# Editing a minibinder against RNA 2',3'-cyclic phosphodiesterase

A lone tryptophan marks this site on RNA 2',3'-cyclic phosphodiesterase from Pseudomonadota. Around it lie a strand edge, a partly hydrophobic helix and loops bearing arginines.

Target sequence: MRLFVALPIPDEVASTLWPLQGGVPGARWQKREQLHLTLRFIGEVDGHEMGLIDDALAGIMAPGFTLQLKATGSFGGNTPRDLWAGVAPNEKLSHLQKKIESACQRIGLESDGRRFTPHVTLARLKHAPFGAVGSWLTQYGLYASPEFEADSFCLYSSKLTTDGSIYRIEKEYPLYF

Starting binder: MSEKEELKKEVKEAKKFKKKVDKLLKEKNIKGKVKIKVEDGIGIFVYKDEDEEEFKDYAEDEEELLQ

Co-folded model of the target and the binder:
Amino acid sequence: MRLFVALPIPDEVASTLWPLQGGVPGARWQKREQLHLTLRFIGEVDGHEMGLIDDALAGIMAPGFTLQLKATGSFGGNTPRDLWAGVAPNEKLSHLQKKIESACQRIGLESDGRRFTPHVTLARLKHAPFGAVGSWLTQYGLYASPEFEADSFCLYSSKLTTDGSIYRIEKEYPLYF
Amino acid sequence: MSEKEELKKEVKEAKKFKKKVDKLLKEKNIKGKVKIKVEDGIGIFVYKDEDEEEFKDYAEDEEELLQ
């Protein structure tokens, strides 16, 4: 079972992202149910490992917080690989991410090794002209969502299909206000 | 090629893209900034001028990346 830890995107926020979808040849736009803010990628695990991960995540105590999506971006340099919405910097989000990383390492998972850049992937790109990506970034780079609360974080499973990834919430863990 | 040499190449590629997007912002009279970010690979992002205080420390220091 392929796992990752993420925050779900509320319907109200997802609705504000819908108008950004378009104008980039080679983009495969994420469906509303695919939108999420990844906190930690885990990868393929068995049922025993999933049980260890569940126990570790359930032990996390962290405050709830308010988030806002802001800005647009693209990874891949001059060969763009994706389009994403950014997240206004938030210390409580960063602290939660560190707790999740530490909990995963305590049960034997390797460090991800990557810096945490919170973002919501909007599209995957294949052969997208970088001029079209640049135009999209400028047109929507001033995007800001409504503020929304993170009152929980989730353990997701993913399954790759010919039509993209299917995500399921396997567990949900509370955050405290 | 070492990890540092690969990063320098990617930074140079990202700076080229950043420069093109900076030019587009100016041509369209859009009040925003383009910055470099390193996470899962290197990339660029765009934010409003009015959000500068939120994002000024979020961007990578381009000089440090090239050292």
């Amino acid at each position: 079972m392929r796992l990752f830890v993420a925050l779900p995107i509320p319907d109200e926020v997802a609705s504000t992202l819908w108008p950004l979808q378009g104008g980039v040849p080679g983009a495969r736009w994420q469906k509303r149910e695919q939108l999420h803010l990844t906190l930690r990628f885990i990868g393929e695990v068995d049922g025993h490992e999933m049980g260890l991960i569940d126990d570790a995540l359930a032990g996390i105590m962290a405050p709830g917080f308010t988030l806002q999506l802001k800005a647009t971006g693209s990874f891949g340099g001059n060969t763009p690989r994706d389009l994403w919405a950014g997240v206004a910097p938030n210390e409580k989000l960063s602290h939660l991410q560190k707790k999740i990383e530490s909990a995963c390492q305590r049960i034997g998972l390797e460090s991800d090794g990557r810096r945490f850049t919170p973002h919501v992937t909007l599209a995957r790109l294949k052969h997208a002209p970088f001029g079209a990506v640049g135009s999209w970034l400028t047109q929507y780079g001033l995007y800001a969502s409504p503020e929304f609360e993170a009152d929980s974080f989730c353990l997701y499973s993913s399954k790759l299909t010919t039509d993209g990834s299917i995500y399921r919430i396997e567990k949900e863990y509370p955050l405290y206000f | 090629m070492s990890e540092k040499e690969e990063l320098k190449k990617e930074v140079k590629e990202a700076k080229k893209f950043k420069k093109k997007v900076d030019k587009l912002l100016k041509e369209k009279n859009i009040k925003g900034k383009v910055k470099i970010k390193v996470e899962d690979g290197i990339g660029i992002f765009v934010y409003k001028d009015e959000d500068e205080e939120e994002f000024k420390d979020y961007a990578e220091d381009e000089e440090e990346l090239l050292q």

Structures and outcomes here are computed rather than measured, so every verdict on binding is a prediction. The binder's residues run from 1 to 67, and every residue numbered 70 or above is the target's. Each mutant is made from the current lead, initially the starting binder, and compared with it.

## L25S and E60Y

L25, in the binder's first helix, rests against the target's T138, while loop residue E60 forms a salt bridge with R115. Does pairing L25S with E60Y affect binding at all?

Yes, predicted binding weakens greatly, and the mutant cannot be placed reliably on the target. Losing a hydrophobic contact or a charge pair could be responsible, but neither edit is tested alone.

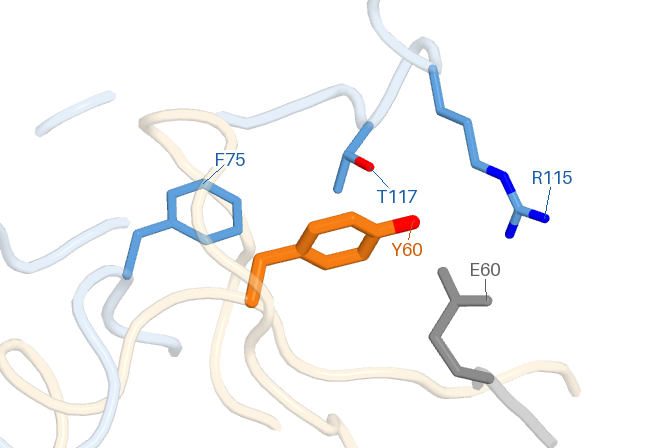
E60Y is overlaid on the earlier pose near F75, R115 and T117, with the old side chain gray, the new one orange and target residues blue. Each close-up shows one of several predicted models, with close polar atoms joined by dashes; the description keeps to bonds found in a majority of the models.

## K20R and G43E

K20, in the first helix, leans on F130, and G43, in the second strand, grazes the target from S74 to G77. Would you expect K20R with G43E to improve, impair or maintain binding?

The pair is predicted to impair it, leaving the pose uncertain. Glutamate may crowd the target's strand edge, although the arginine could also contribute.

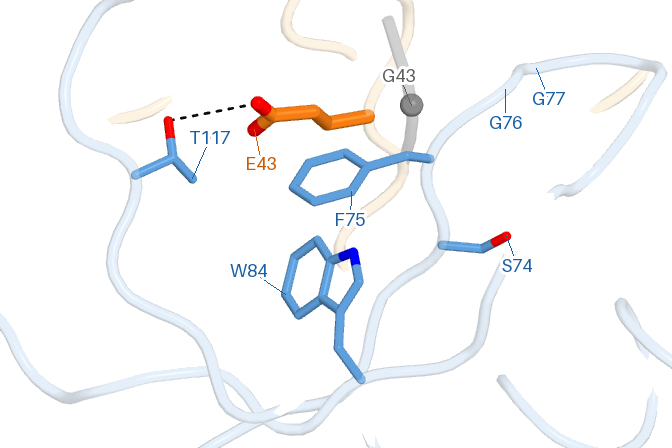
G43E is shown with the target's S74 to G77, W84 and T117.

## G41M and K48W

Loop residue G41 just brushes F75, while K48, in the second strand, lies against L142. True or false: would G41M with K48W cost the binder some binding?

True, predicted binding falls, and no dependable pose emerges. Both edits add bulk, and one removes a flexible glycine, so either might disturb the fit.

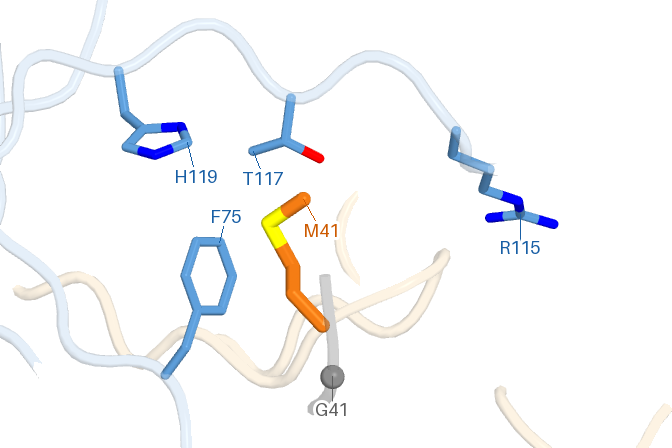
G41M is overlaid on the earlier pose beside the target's F75, R115, T117 and H119.

## I44Y

I44, in the second strand, pairs its backbone with S74 and sets its side chain against L137. Is a colleague justified in expecting I44Y to bind more poorly than the current lead?

Yes, predicted binding is far weaker, with no clear docking position. Tyrosine's large, polar-tipped ring probably cannot fit beside L137 while the strands stay paired.

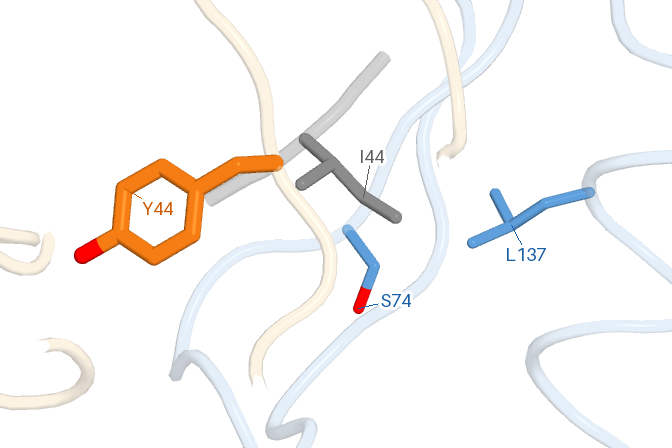
I44Y is shown with the target's S74 and L137.

## K37Q

K37, in the first strand, rests on T117. Does K37Q change binding at all?

Yes, modelled binding weakens, and the placement becomes uncertain. Lysine's longer hydrocarbon stem may suit T117 better, but that contact offers only a partial explanation.

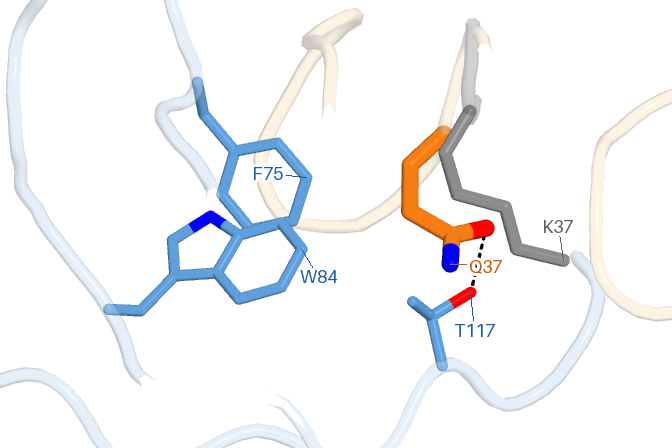
K37Q appears with the target's F75, W84 and T117.

## F17L

F17, in the first helix, touches P80, F130, V133, G134 and L137. Is F17L likely to improve, impair or maintain binding?

It is predicted to improve binding and joins the current lead. L17 keeps only F130, while the binder's V21 now reaches G134 and L137. L24 loses G134, and I30 loses T138. The smaller side chain may let the two helices settle together more comfortably.

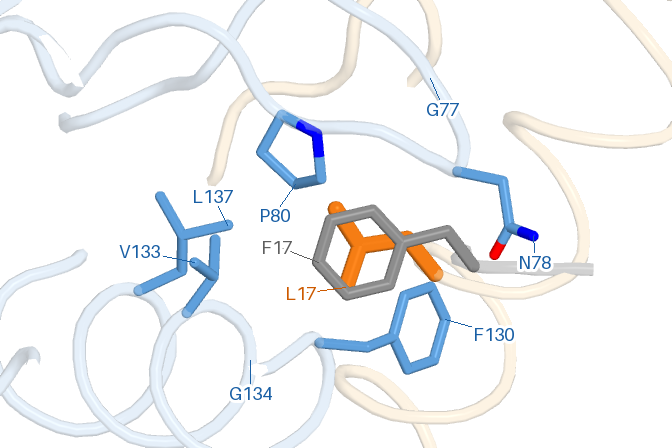
F17L is shown among target residues including P80, F130, V133, G134 and L137.

## V46D

V46, in the second strand, pairs its backbone with T72 and nestles against L137 and G141. True or false: would V46D sacrifice some binding?

True, and the predicted loss is large, with no trustworthy pose. The likely cause is the cost of stripping water from a charged group and burying it against a nonpolar surface.

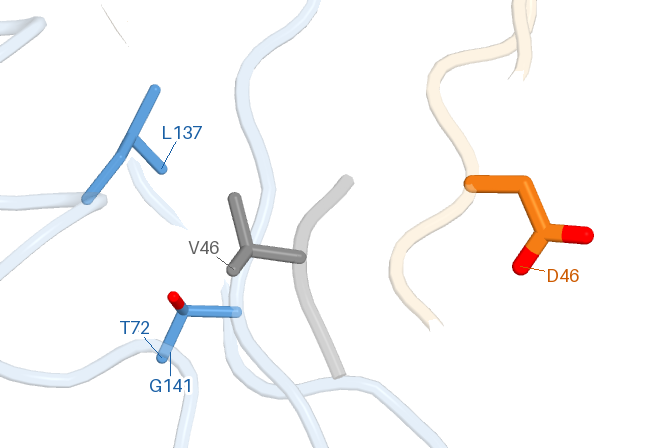
V46D is overlaid on the earlier pose near the target's T72, L137 and G141.

## D40Y

Loop residue D40 has a backbone hydrogen bond to R81 and a salt bridge with R114. A colleague thinks D40Y binds more poorly than the current lead. Do you agree?

The prediction backs your colleague: binding drops sharply, and the pose is unresolved. A small acid probably suits these arginines better than a bulky, neutral ring does.

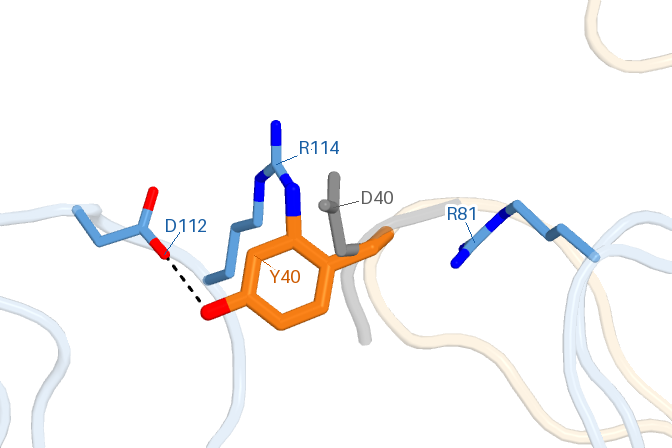
D40Y appears with the target's R81, D112 and R114.

## V38L

V38, in the first strand, hydrogen-bonds to T117 through its backbone. Does V38L do anything to binding?

Yes, it strengthens predicted binding and is carried forward with F17L. L38 only skims R115, and the binder's E60 loses its packing against that arginine, so the contacts do not explain the gain.

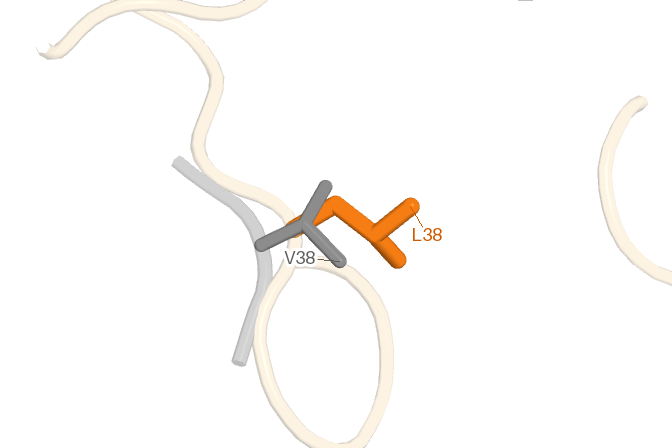
V38L is shown with no target residue near enough to draw.

## F45I

F45, in the second strand, lies against the site's tryptophan, W84. What is your estimate: does F45I improve, impair or maintain binding?

It is expected to impair binding. I45 still meets W84 and adds A71, but K20 leaves F130, the binder's Y58 leaves T117, and E60 loses its salt bridge with R115. An aromatic ring on W84 may help orient the whole binder.

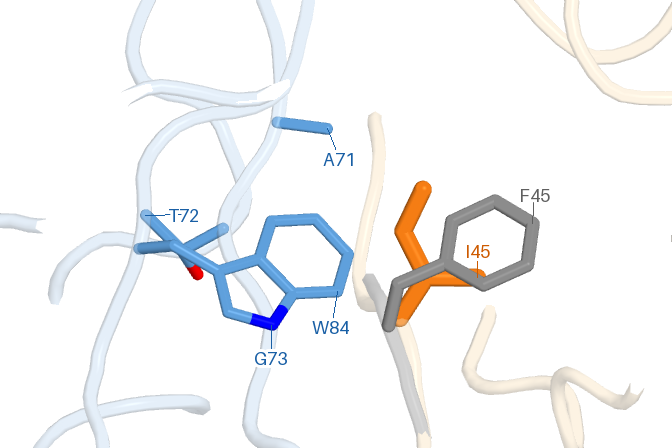
F45I is shown with the target's A71, T72, G73 and W84.

## E39G and I42V

Loop residue E39 presses on F75 and T117, while I42, in the second strand, pairs its backbone with G76 and G77. True or false: would E39G with I42V cost some binding?

False, predicted binding rises greatly, and both edits enter the current lead. V42 keeps the backbone pairing, and G39 hardly meets F75 or T117. D40 gains contact with F75 and a salt bridge with R81, while L38 gains a backbone hydrogen bond to T117 as Y58 loses touch with it. Glycine may let the loop reshape, but neither edit can be credited alone.

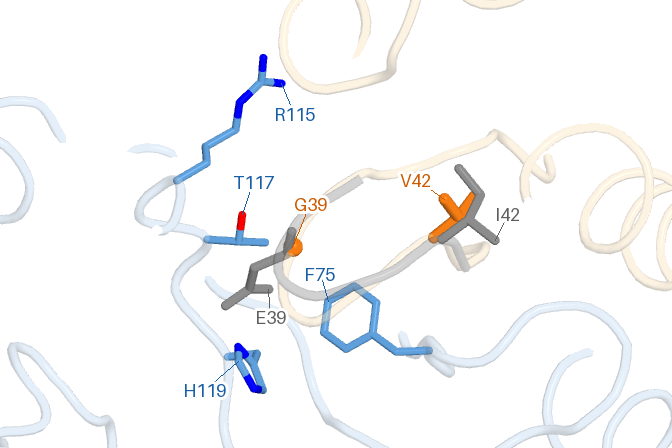
I42V and E39G appear with the target's F75, R115, T117 and H119.

## K20F

Helix residue K20 now rests on F130 and G131. Does K20F bind more poorly than the current lead, as a colleague suspects?

No, computed binding is comparable, and the edit is not kept. F20 retains both neighbours and adds G134, while the binder's K16 reaches N78. Lysine's stem may already supply the useful nonpolar contact.

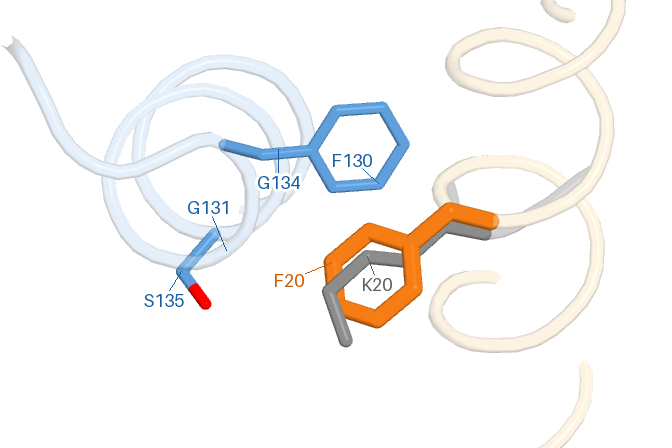
K20F is shown with the target's F130, G131, G134 and S135.

## K20F and I44V

K20 lies on F130 and G131, while strand residue I44 pairs with S74 and touches L137. Does combining K20F with I44V alter binding at all?

Not really: the predicted effect is neutral, and the current lead stands. F20 again adds G134, V44 keeps S74 but loses L137, and D40 loses its salt bridge with R81. The preserved strand pairing may matter more than these shifts.

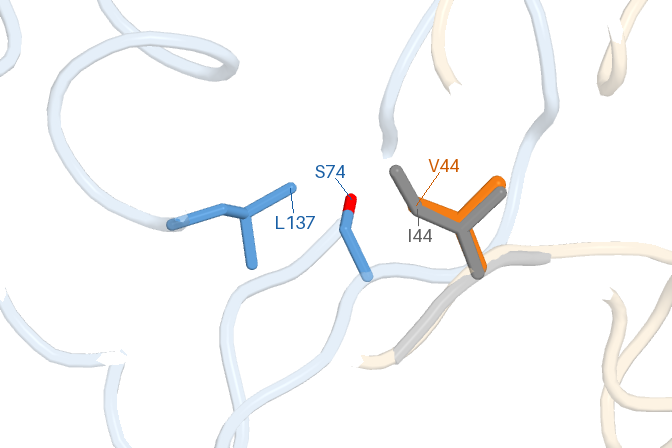
I44V appears beside the target's S74 and L137.

## I44V

I44 still meets S74 with its backbone and L137 with its side chain. Should I44V alone improve, impair or maintain binding?

It is predicted to maintain binding and is not adopted. V44 holds the backbone bond and gives up L137, which L17 now touches. Given the tyrosine result, this position seems to tolerate trimming far better than a large ring.

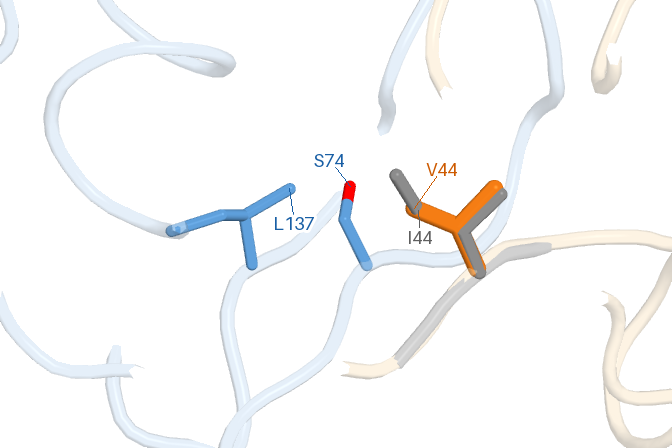
The single edit I44V is shown with the target's S74 and L137.

## V46E

Strand residue V46 remains paired with T72 and tucked against L137 and G141. True or false: would V46E reduce binding?

True, modelled binding falls steeply, with no credible placement. Glutamate's extra length over aspartate brings no rescue, which suggests that this nonpolar patch resists negative charge.

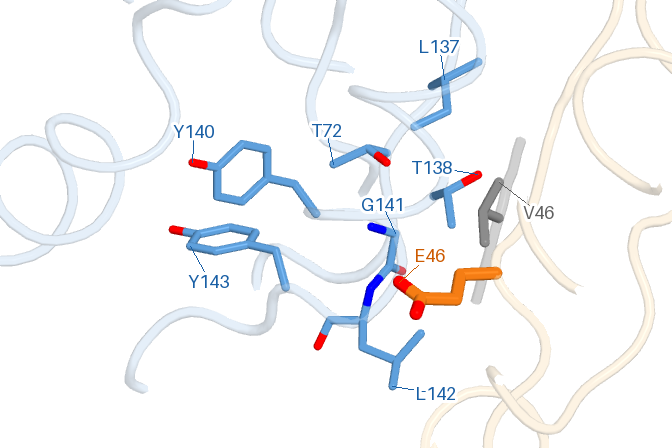
V46E is overlaid on the earlier pose among target residues including T72, L137, G141 and L142.

## K16E

K16, in the first helix, makes only glancing contact with N78 and F130. A colleague expects K16E to bind more poorly than the current lead. Is that so?

No, predicted binding is similar, and the edit is set aside. E16 gains a hydrogen bond to N78 as the binder's E13 loses its own, plausibly an even trade.

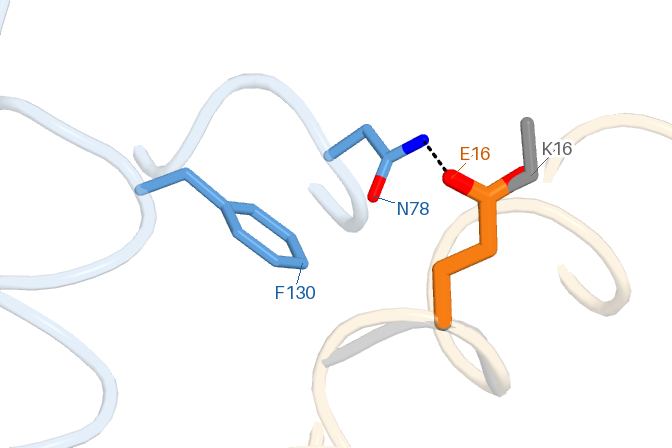
K16E appears with the target's N78 and F130.

## L25I

Helix residue L25 sits against T138. Would you estimate that L25I improves, impairs or maintains binding?

It is expected to maintain binding, so the current lead stays. I25 scarcely reaches T138, but I30 now meets that threonine and K16 touches N78, which may compensate.

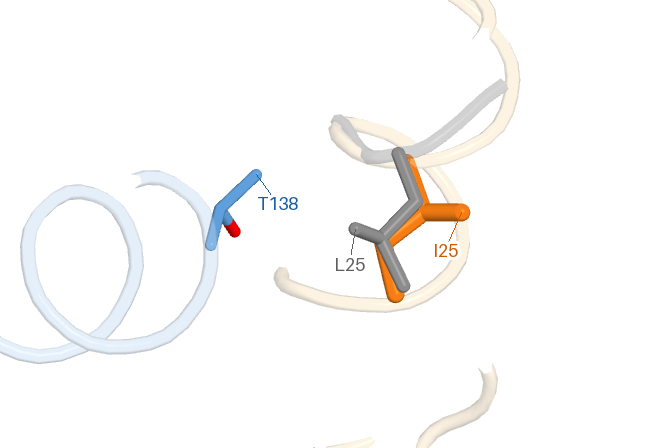
L25I is shown beside the target's T138.

## K19E

K19, in the first helix, has no consistent partner on the target. Does K19E do anything to binding?

Not really: predicted binding is about the same, and the edit is not kept. E19 also finds no lasting contact, which is probably why reversing the charge matters little.

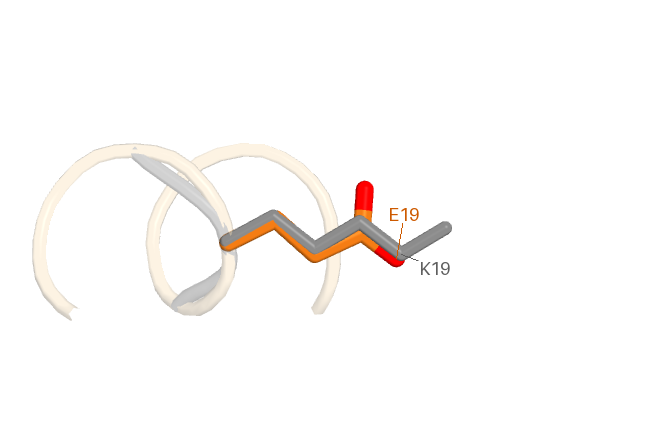
K19E is shown with no target residue close enough to include.

## The final design and what the target wants

The best design carries F17L, V38L, E39G and I42V. It is predicted to bind far better than the starting binder, through a confidently modelled interface.

Final sequence: MSEKEELKKEVKEAKKLKKKVDKLLKEKNIKGKVKIKLGDGVGIFVYKDEDEEEFKDYAEDEEELLQ

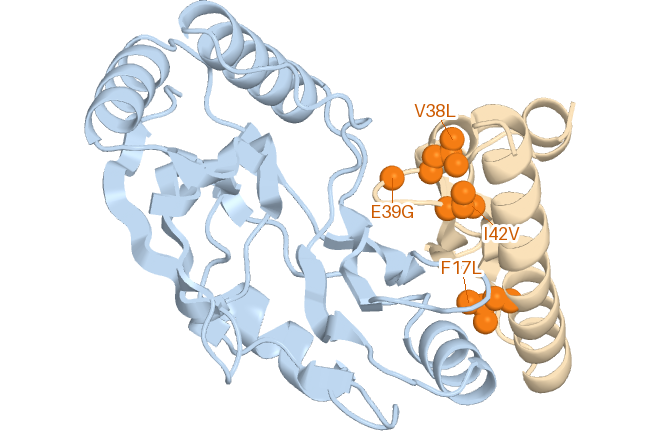
The final complex shows the target in pale blue and the binder in pale orange, with side chains changed from the start as orange spheres.

The predictions favor a binder strand whose backbone pairs with the target: position 42 with G76 and G77, 44 with S74, and 46 with T72. Along it they favor isoleucine or valine at 44, an aromatic ring at 45 against W84, and a compact hydrophobic residue at 46. On the first helix, leucine is preferred to phenylalanine at 17, while V21, L24 and L25 cover the target's helix around L137 and T138.

Around this core, the favored design sets acids against the target's bases: D40 with R81, D51 and E54 with K70, and E60 with R115. The predictions also favor keeping K37, placing leucine at 38 and combining G39 with V42, while K16E, K19E, K20F and L25I make little difference. Among single edits, they weigh most heavily against an acid at 46 and a tyrosine at 40 or 44.